The target is an N-acetyltransferase domain-containing protein from Hyphomicrobiales, possibly just one domain of it.

Target sequence: MTKILETERLTLRTFKAADAPLVAEYVGNWNVCSMLSRVPYPYTREMADQWIAGHAASPDITCAIDFEDAFVGCIGQDQEFGYWLAEPFWGKGIMTEAARAFVSFLFEEKGMHDLASGYKKDNTASGAVLQKCGFEVAGEGTLFCLAQDKQIERWEVTTNRHIWEKVRKDW

The binder is a nanobody, starting as: QVQLVESGGGLVQPGRSLRLSCAASGYRISNNYLAWYRQAPGKQRELVASIYLTVFTTYADSVKGRFTISRDNGKNTVYLQMNSLKPEDTAVYYCNVDARRYWGQGTQVTVSS

The two are predicted to dock like this:
Amino acid sequence: MTKILETERLTLRTFKAADAPLVAEYVGNWNVCSMLSRVPYPYTREMADQWIAGHAASPDITCAIDFEDAFVGCIGQDQEFGYWLAEPFWGKGIMTEAARAFVSFLFEEKGMHDLASGYKKDNTASGAVLQKCGFEVAGEGTLFCLAQDKQIERWEVTTNRHIWEKVRKDW
Amino acid sequence: QVQLVESGGGLVQPGRSLRLSCAASGYRISNNYLAWYRQAPGKQRELVASIYLTVFTTYADSVKGRFTISRDNGKNTVYLQMNSLKPEDTAVYYCNVDARRYWGQGTQVTVSS
Repeated sequence: MTKILETERLTLRTFKAADAPLVAEYVGNWNVCSMLSRVPYPYTREMADQWIAGHAASPDITCAIDFEDAFVGCIGQDQEFGYWLAEPFWGKGIMTEAARAFVSFLFEEKGMHDLASGYKKDNTASGAVLQKCGFEVAGEGTLFCLAQDKQIERWEVTTNRHIWEKVRKDW
Repeated sequence: QVQLVESGGGLVQPGRSLRLSCAASGYRISNNYLAWYRQAPGKQRELVASIYLTVFTTYADSVKGRFTISRDNGKNTVYLQMNSLKPEDTAVYYCNVDARRYWGQGTQVTVSS
């Protein structure tokens, strides 16, 4: 386990094997899982174990989020900027705090020039987080949601270093 | 730019086997949900097999016991082993990554009785 960055209330770190029970619990919650497109449902402990074990060999950046020493969520960058937060911790500004710090890390430390993401159109909370990080609607699309077993409509959003430099002045 | 290139299709007799490969570039397949779909002429594209991580697989009822999906993350490649092929398996087979987001151009499999 390696700390990657810290904020006022949060630590972003690499995952550890001990996180697997809570990953399975948090992602296995329908209210969380159904808002993710790439994650099968039901989500099992064995899936969480293997998902975490695969991070060491991956060049993707995947962080666990700790709030007050409790593991509460995930934020990462592979082909897209993505995240999830355990349901009991919604509505506390945690994801916005994590996302702003992680976006800054991606542009400053990892040399990224552009970021892309998307959110299910009825997931306005996720849209608000992305907007607060400087993401702007670039289009719309559909994506097959594995958990819901159906096509969903989503907003496609992007940001870039130029936008980030302007918006972060207010963070 | 993401590219998915399928290979291994062809014309075969019923009962024979084929192995399809899908090599990805510009996209790392590790940790992602991967799938093979197929489309026969005049029909909708249908899921054939999927894999999450390395061992969590799903198969269409029509192919269970005959087809096996697998992946090699080091080669950034997904495979479909197709055994005991039937004329009903005739279709264009498509590799898919990122839950229907990225598609290959397809490889034709023809099983001729």

Both chains are numbered sequentially, without an antibody numbering scheme. The site on the target spans a helical stretch from E46 to A57, loops carrying R38, P40, Y43, D60 and D78 to E80, and the neighbourhood of strand residues L143 and F144. Nothing here is measured: every structure and outcome is a computed prediction. All edits are to the binder.

Q: After D98→E, is the binder predicted to bind more or less avidly than the starting design?

A: Less avidly, it seems. In CDR3, D98 packs against the target's R38 and forms a salt bridge with it. Glutamate keeps the charge and adds a carbon, but the variant has no reliable pose, so contacts cannot explain the loss. The starting design remains the current lead.

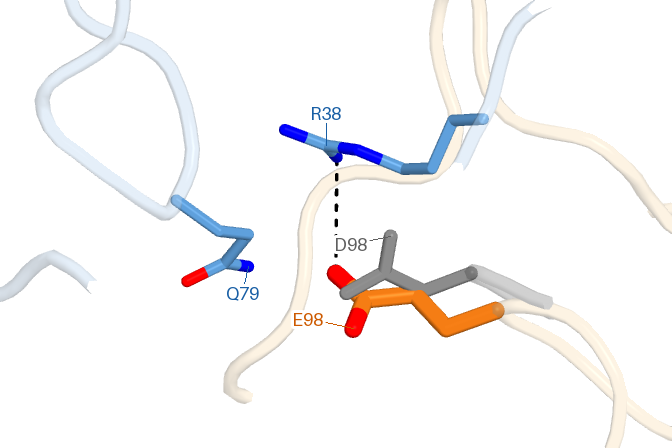
D98→E near target R38 and Q79, with the old side chain gray, the new one orange and target residues blue. These views use one predicted model apiece and draw its polar contacts as dashes; the description keeps to bonds found in a majority of the models.

Q: Is the N32→K variant predicted to be a poorer binder than the current lead?

A: No, a better one, and it becomes the current lead. N32 in CDR1 only grazes the target's D78, whereas the longer, positive lysine forms salt bridges with both D60 and D78. This probably outweighs the loss of binder R28's bridge to D60. Binder N31 also gains packing on target W51, and binder A99 on R38 and L146.

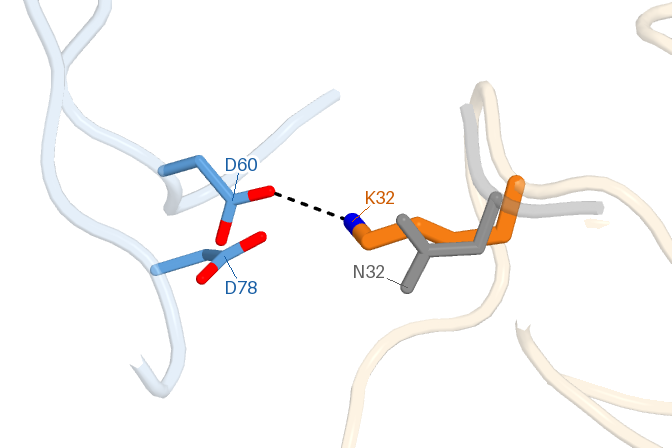
N32→K with target D60 and D78.

Q: Compare the L53→A + D98→E variant with the current lead: which is expected to bind more tightly?

A: Neither; they look equivalent, and both edits are dropped. In CDR2, alanine still touches the target's Q50 and W51 but lacks leucine's reach to M47. E98 here keeps the salt bridge to target R38, so glutamate can fit in this setting. The two effects cannot be separated.

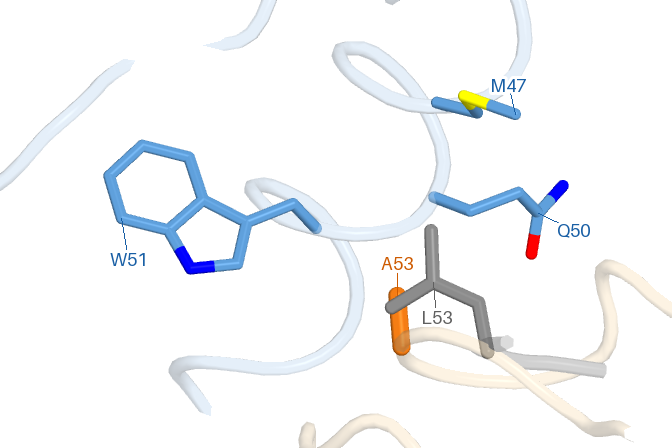
L53→A with target M47, Q50 and W51.

Q: Does A99→P bring about stronger predicted binding than that of the current lead?

A: Yes, and the edit is kept. A99 in CDR3 lies against the target's R38 and L146, and proline retains both while adding F144. Its nonpolar ring suits that aromatic neighbour and may also steady the loop.

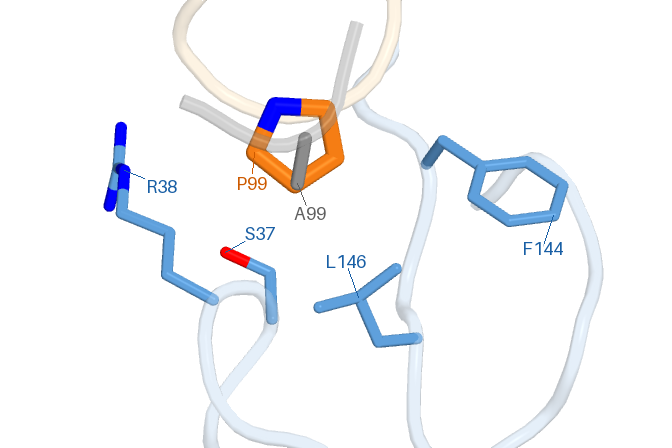
A99→P with target R38, F144 and L146.

Q: After Y27→A + T54→E, does the modelled binder bind more or less avidly?

A: More avidly, it seems, and both edits carry forward. Trimming Y27 in CDR1 removes most of its contact with the target's Q79, where binder framework residue V2 now packs. In CDR2, T54's hydrogen bond to target Q50 gives way to one involving backbone, and E54 forms no salt bridge. Neither edit can be credited alone.

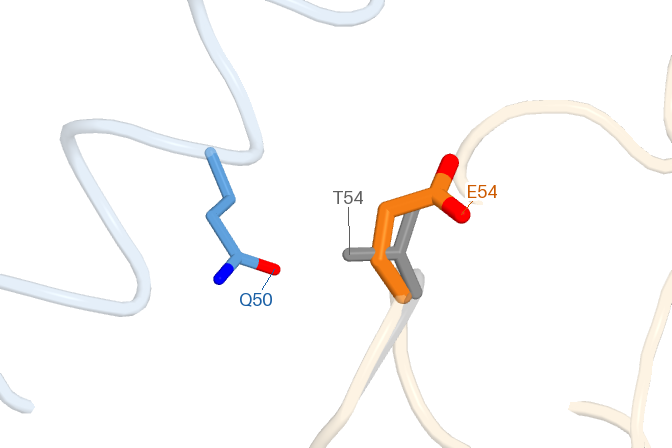
T54→E with target Q50.

Q: Is the S30→I variant expected to bind more poorly than the current lead?

A: No, it is predicted to bind better and takes over. S30 in CDR1 hardly reaches the target's A57 and S58, while isoleucine rests on both and on G54. These small residues probably leave room that a larger side chain can fill.

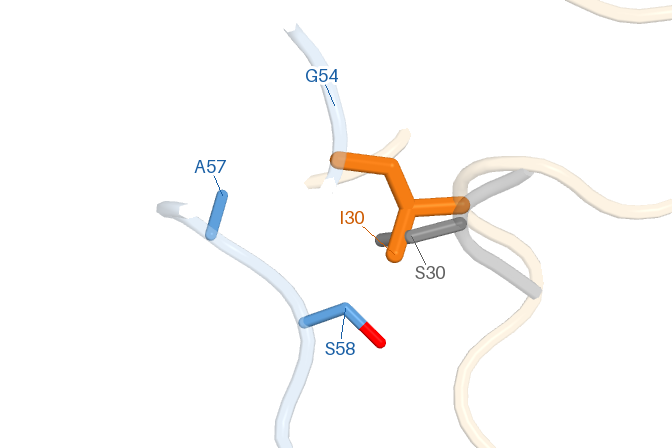
S30→I with target G54, A57 and S58.

Q: Which is predicted to bind more tightly, the R28→S variant or the current lead?

A: The R28→S variant, which becomes the current lead. This CDR1 arginine no longer bridges to the target's D60, and serine preserves its packing on P59. Binder G26 gains a backbone hydrogen bond to target Q79, and binder E54 packs on Q50. Shedding a long side chain with no charge partner may let the loop settle.

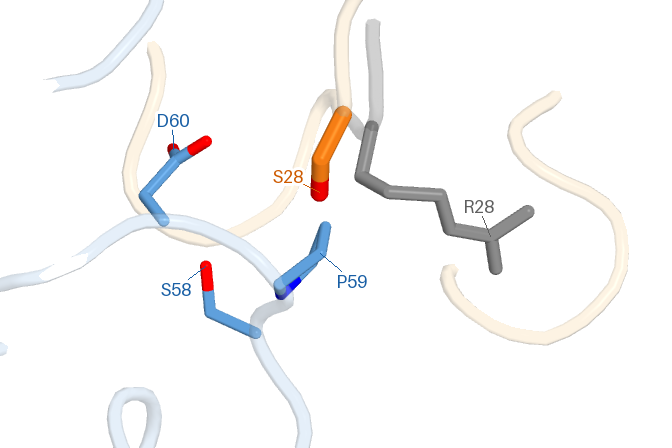
R28→S with target S58, P59 and D60.

Q: Does R101→W strengthen predicted binding over the current lead?

A: No, it weakens it, and arginine stays. R101 in CDR3 forms a salt bridge with the target's E80 and touches L143, though it sits near the like-charged R154. Tryptophan packs on R38 and L143 and escapes that repulsion, but forfeits the bridge, which is likely worth more.

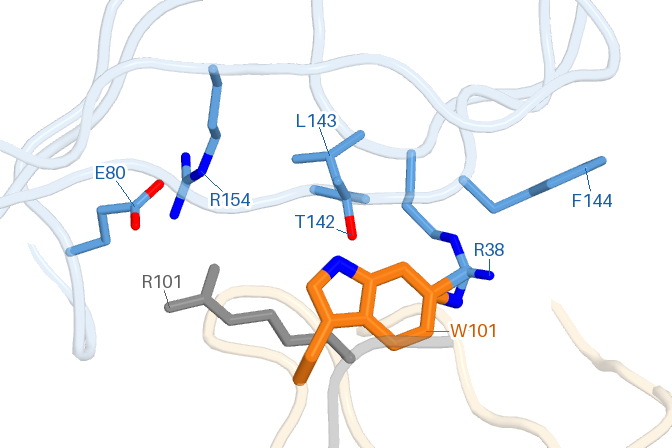
R101→W with target R38, E80, L143, F144 and R154.

Q: After A27→I + E54→Q, is the binder expected to bind more or less avidly?

A: Apparently neither, so the current lead stands. Isoleucine touches the target's Q79, as alanine does by this stage. Glutamine keeps glutamate's packing and backbone hydrogen bond with target Q50, which suggests that binder position 54 needs no negative charge.

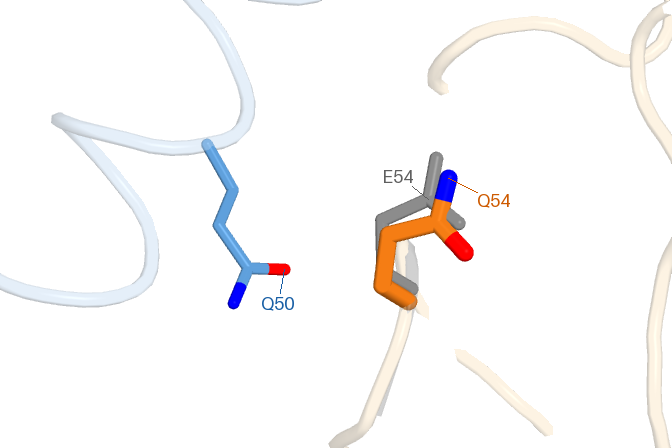
E54→Q with target Q50.

Q: Is the G26→L + Y102→L variant a poorer predicted binder than the current lead?

A: Yes, far poorer, and it is discarded. In CDR1, G26's backbone hydrogen bond to the target's Q79 disappears, and in CDR3, L102 loses tyrosine's faint touch on the same residue. Binder R100 also leaves target F144, and binder R101 loses its bridge to E80. Leucine may not suit a backbone shape that glycine allows, or Y102 may support CDR3; either edit could be responsible.

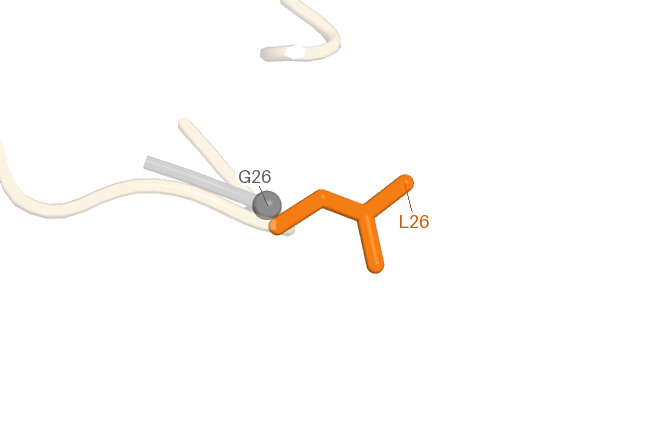
G26→L, with no target residue close enough to be drawn.

Q: Compare the Y52→Q variant with the current lead: which binds more tightly in the prediction?

A: The current lead does, by a wide margin, so tyrosine stays. Y52 in CDR2 packs against the target's P40, Y43 and M47 and hydrogen-bonds to Y43. Glutamine holds only P40, and the binder's K32 and E54 lose their links to target D78 and Q50. The broad aromatic ring appears to anchor more than its own patch.

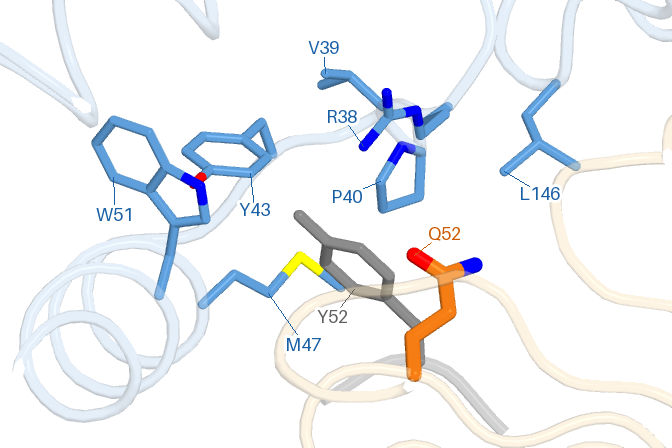
Y52→Q with target P40, Y43, M47 and W51.

Q: Does D98→S give stronger predicted binding than the current lead?

A: No, it is much weaker, and aspartate stays. Short, neutral serine only brushes the target's S37 and R38 and cannot form the salt bridge. Binder G26 also loses its bond to target Q79, and binder P99 its contact with F144. The charge pair probably helps seat the binder.

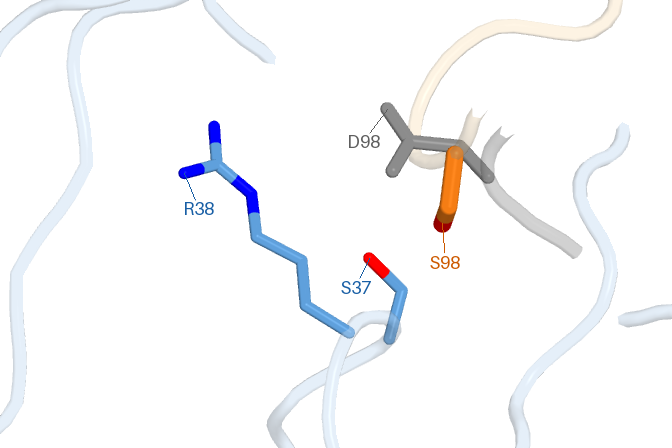
D98→S with target S37 and R38.

Q: After I30→Q, is predicted binding more or less avid?

A: It looks unchanged, and isoleucine is retained. Glutamine covers the same target residues, G54, A57 and S58. Since a polar side chain serves as well as a nonpolar one, the earlier gain over serine probably comes from reach.

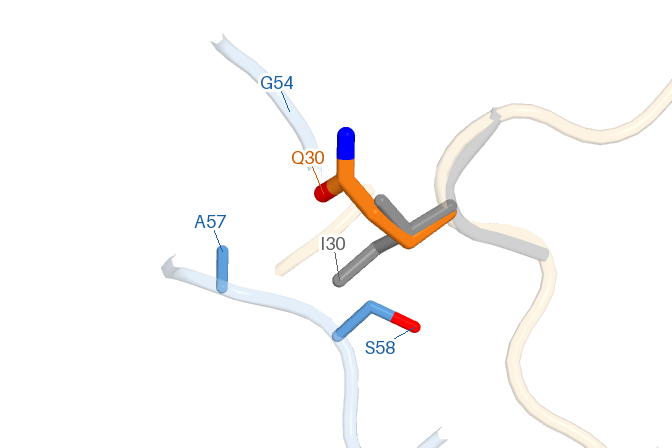
I30→Q with target G54, A57 and S58.

Q: Is the F56→Y variant modelled as a poorer binder than the current lead?

A: No, as an equivalent one, and it is not adopted. F56 in CDR2 lies on the target's E46, M47 and Q50. Tyrosine keeps M47 and trades the others for P40, with no hydrogen bond from its added hydroxyl.

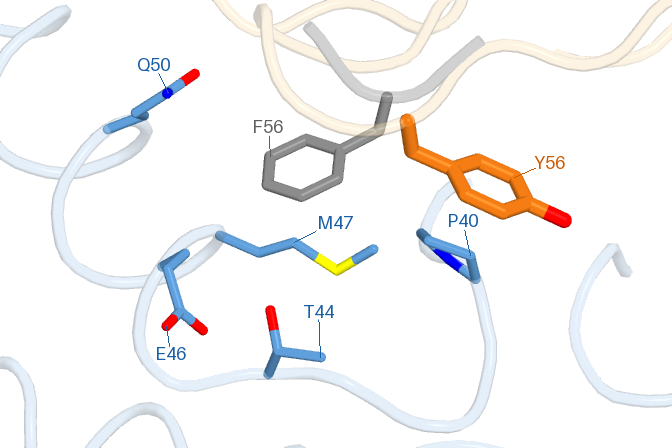
F56→Y with target P40, E46, M47 and Q50.

Q: Which is expected to bind more tightly, the F56→L variant or the current lead?

A: Neither, so phenylalanine stays. Leucine packs on the target's P40 and M47, while neighbouring binder V55 picks up E46, M47 and Q50. Covering M47 apparently does not require a ring.

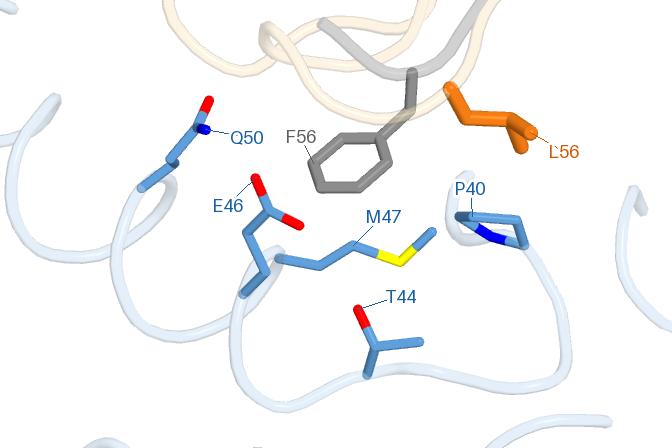
F56→L with target P40, E46, M47 and Q50.

Q: Does R101→K bring stronger predicted binding than that of the current lead?

A: No, it matches the current lead, which stands. Lysine gives up packing on the target's L143 and remains near R154, but keeps the salt bridge to E80. Set beside the tryptophan result, this points to positive charge as what matters here.

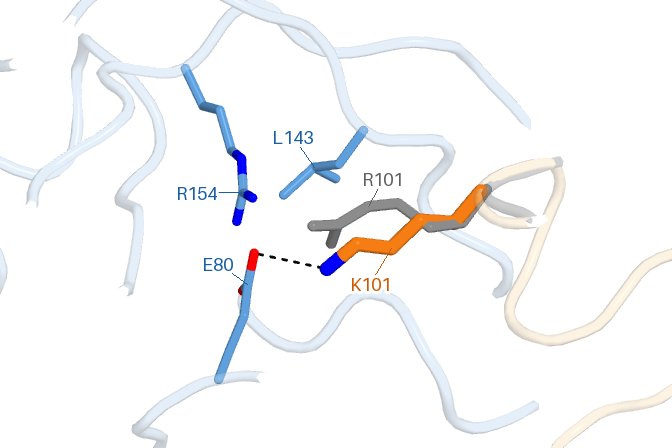
R101→K with target E80, L143 and R154.

The best design overall carries Y27→A + R28→S + S30→I + N32→K + T54→E + A99→P. It is predicted to bind far better than the start, with a confidently modelled interface.

Final sequence: QVQLVESGGGLVQPGRSLRLSCAASGASIINKYLAWYRQAPGKQRELVASIYLEVFTTYADSVKGRFTISRDNGKNTVYLQMNSLKPEDTAVYYCNVDPRRYWGQGTQVTVSS

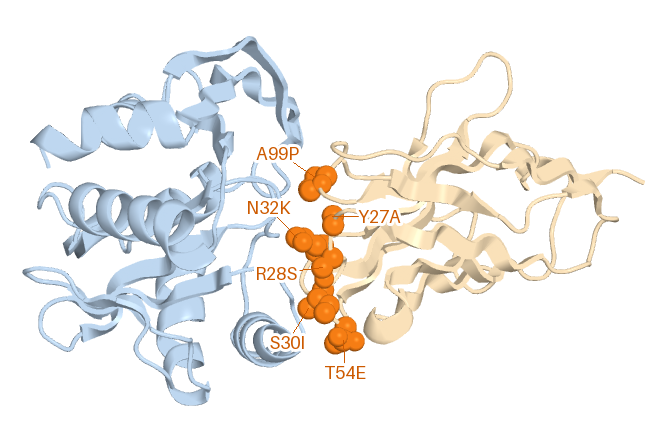
The final complex, with the target pale blue, the binder pale orange and side chains that differ from the start as orange spheres.

The predictions favor a binder that matches this target's charges: lysine at 32 for target D60 and D78, an acid at 98 for R38, with aspartate more dependable than glutamate, and arginine or lysine at 101 for E80. They also favor tyrosine at 52 against target P40, Y43 and M47, proline at 99 against F144 and L146, a side chain at 30 long enough to cover G54, A57 and S58, and serine over arginine at 28. Binder positions 27, 54 and 56 appear more tolerant. The changes to avoid are removing the charge at 98 or 101, giving up the ring at 52, and placing leucine at both 26 and 102.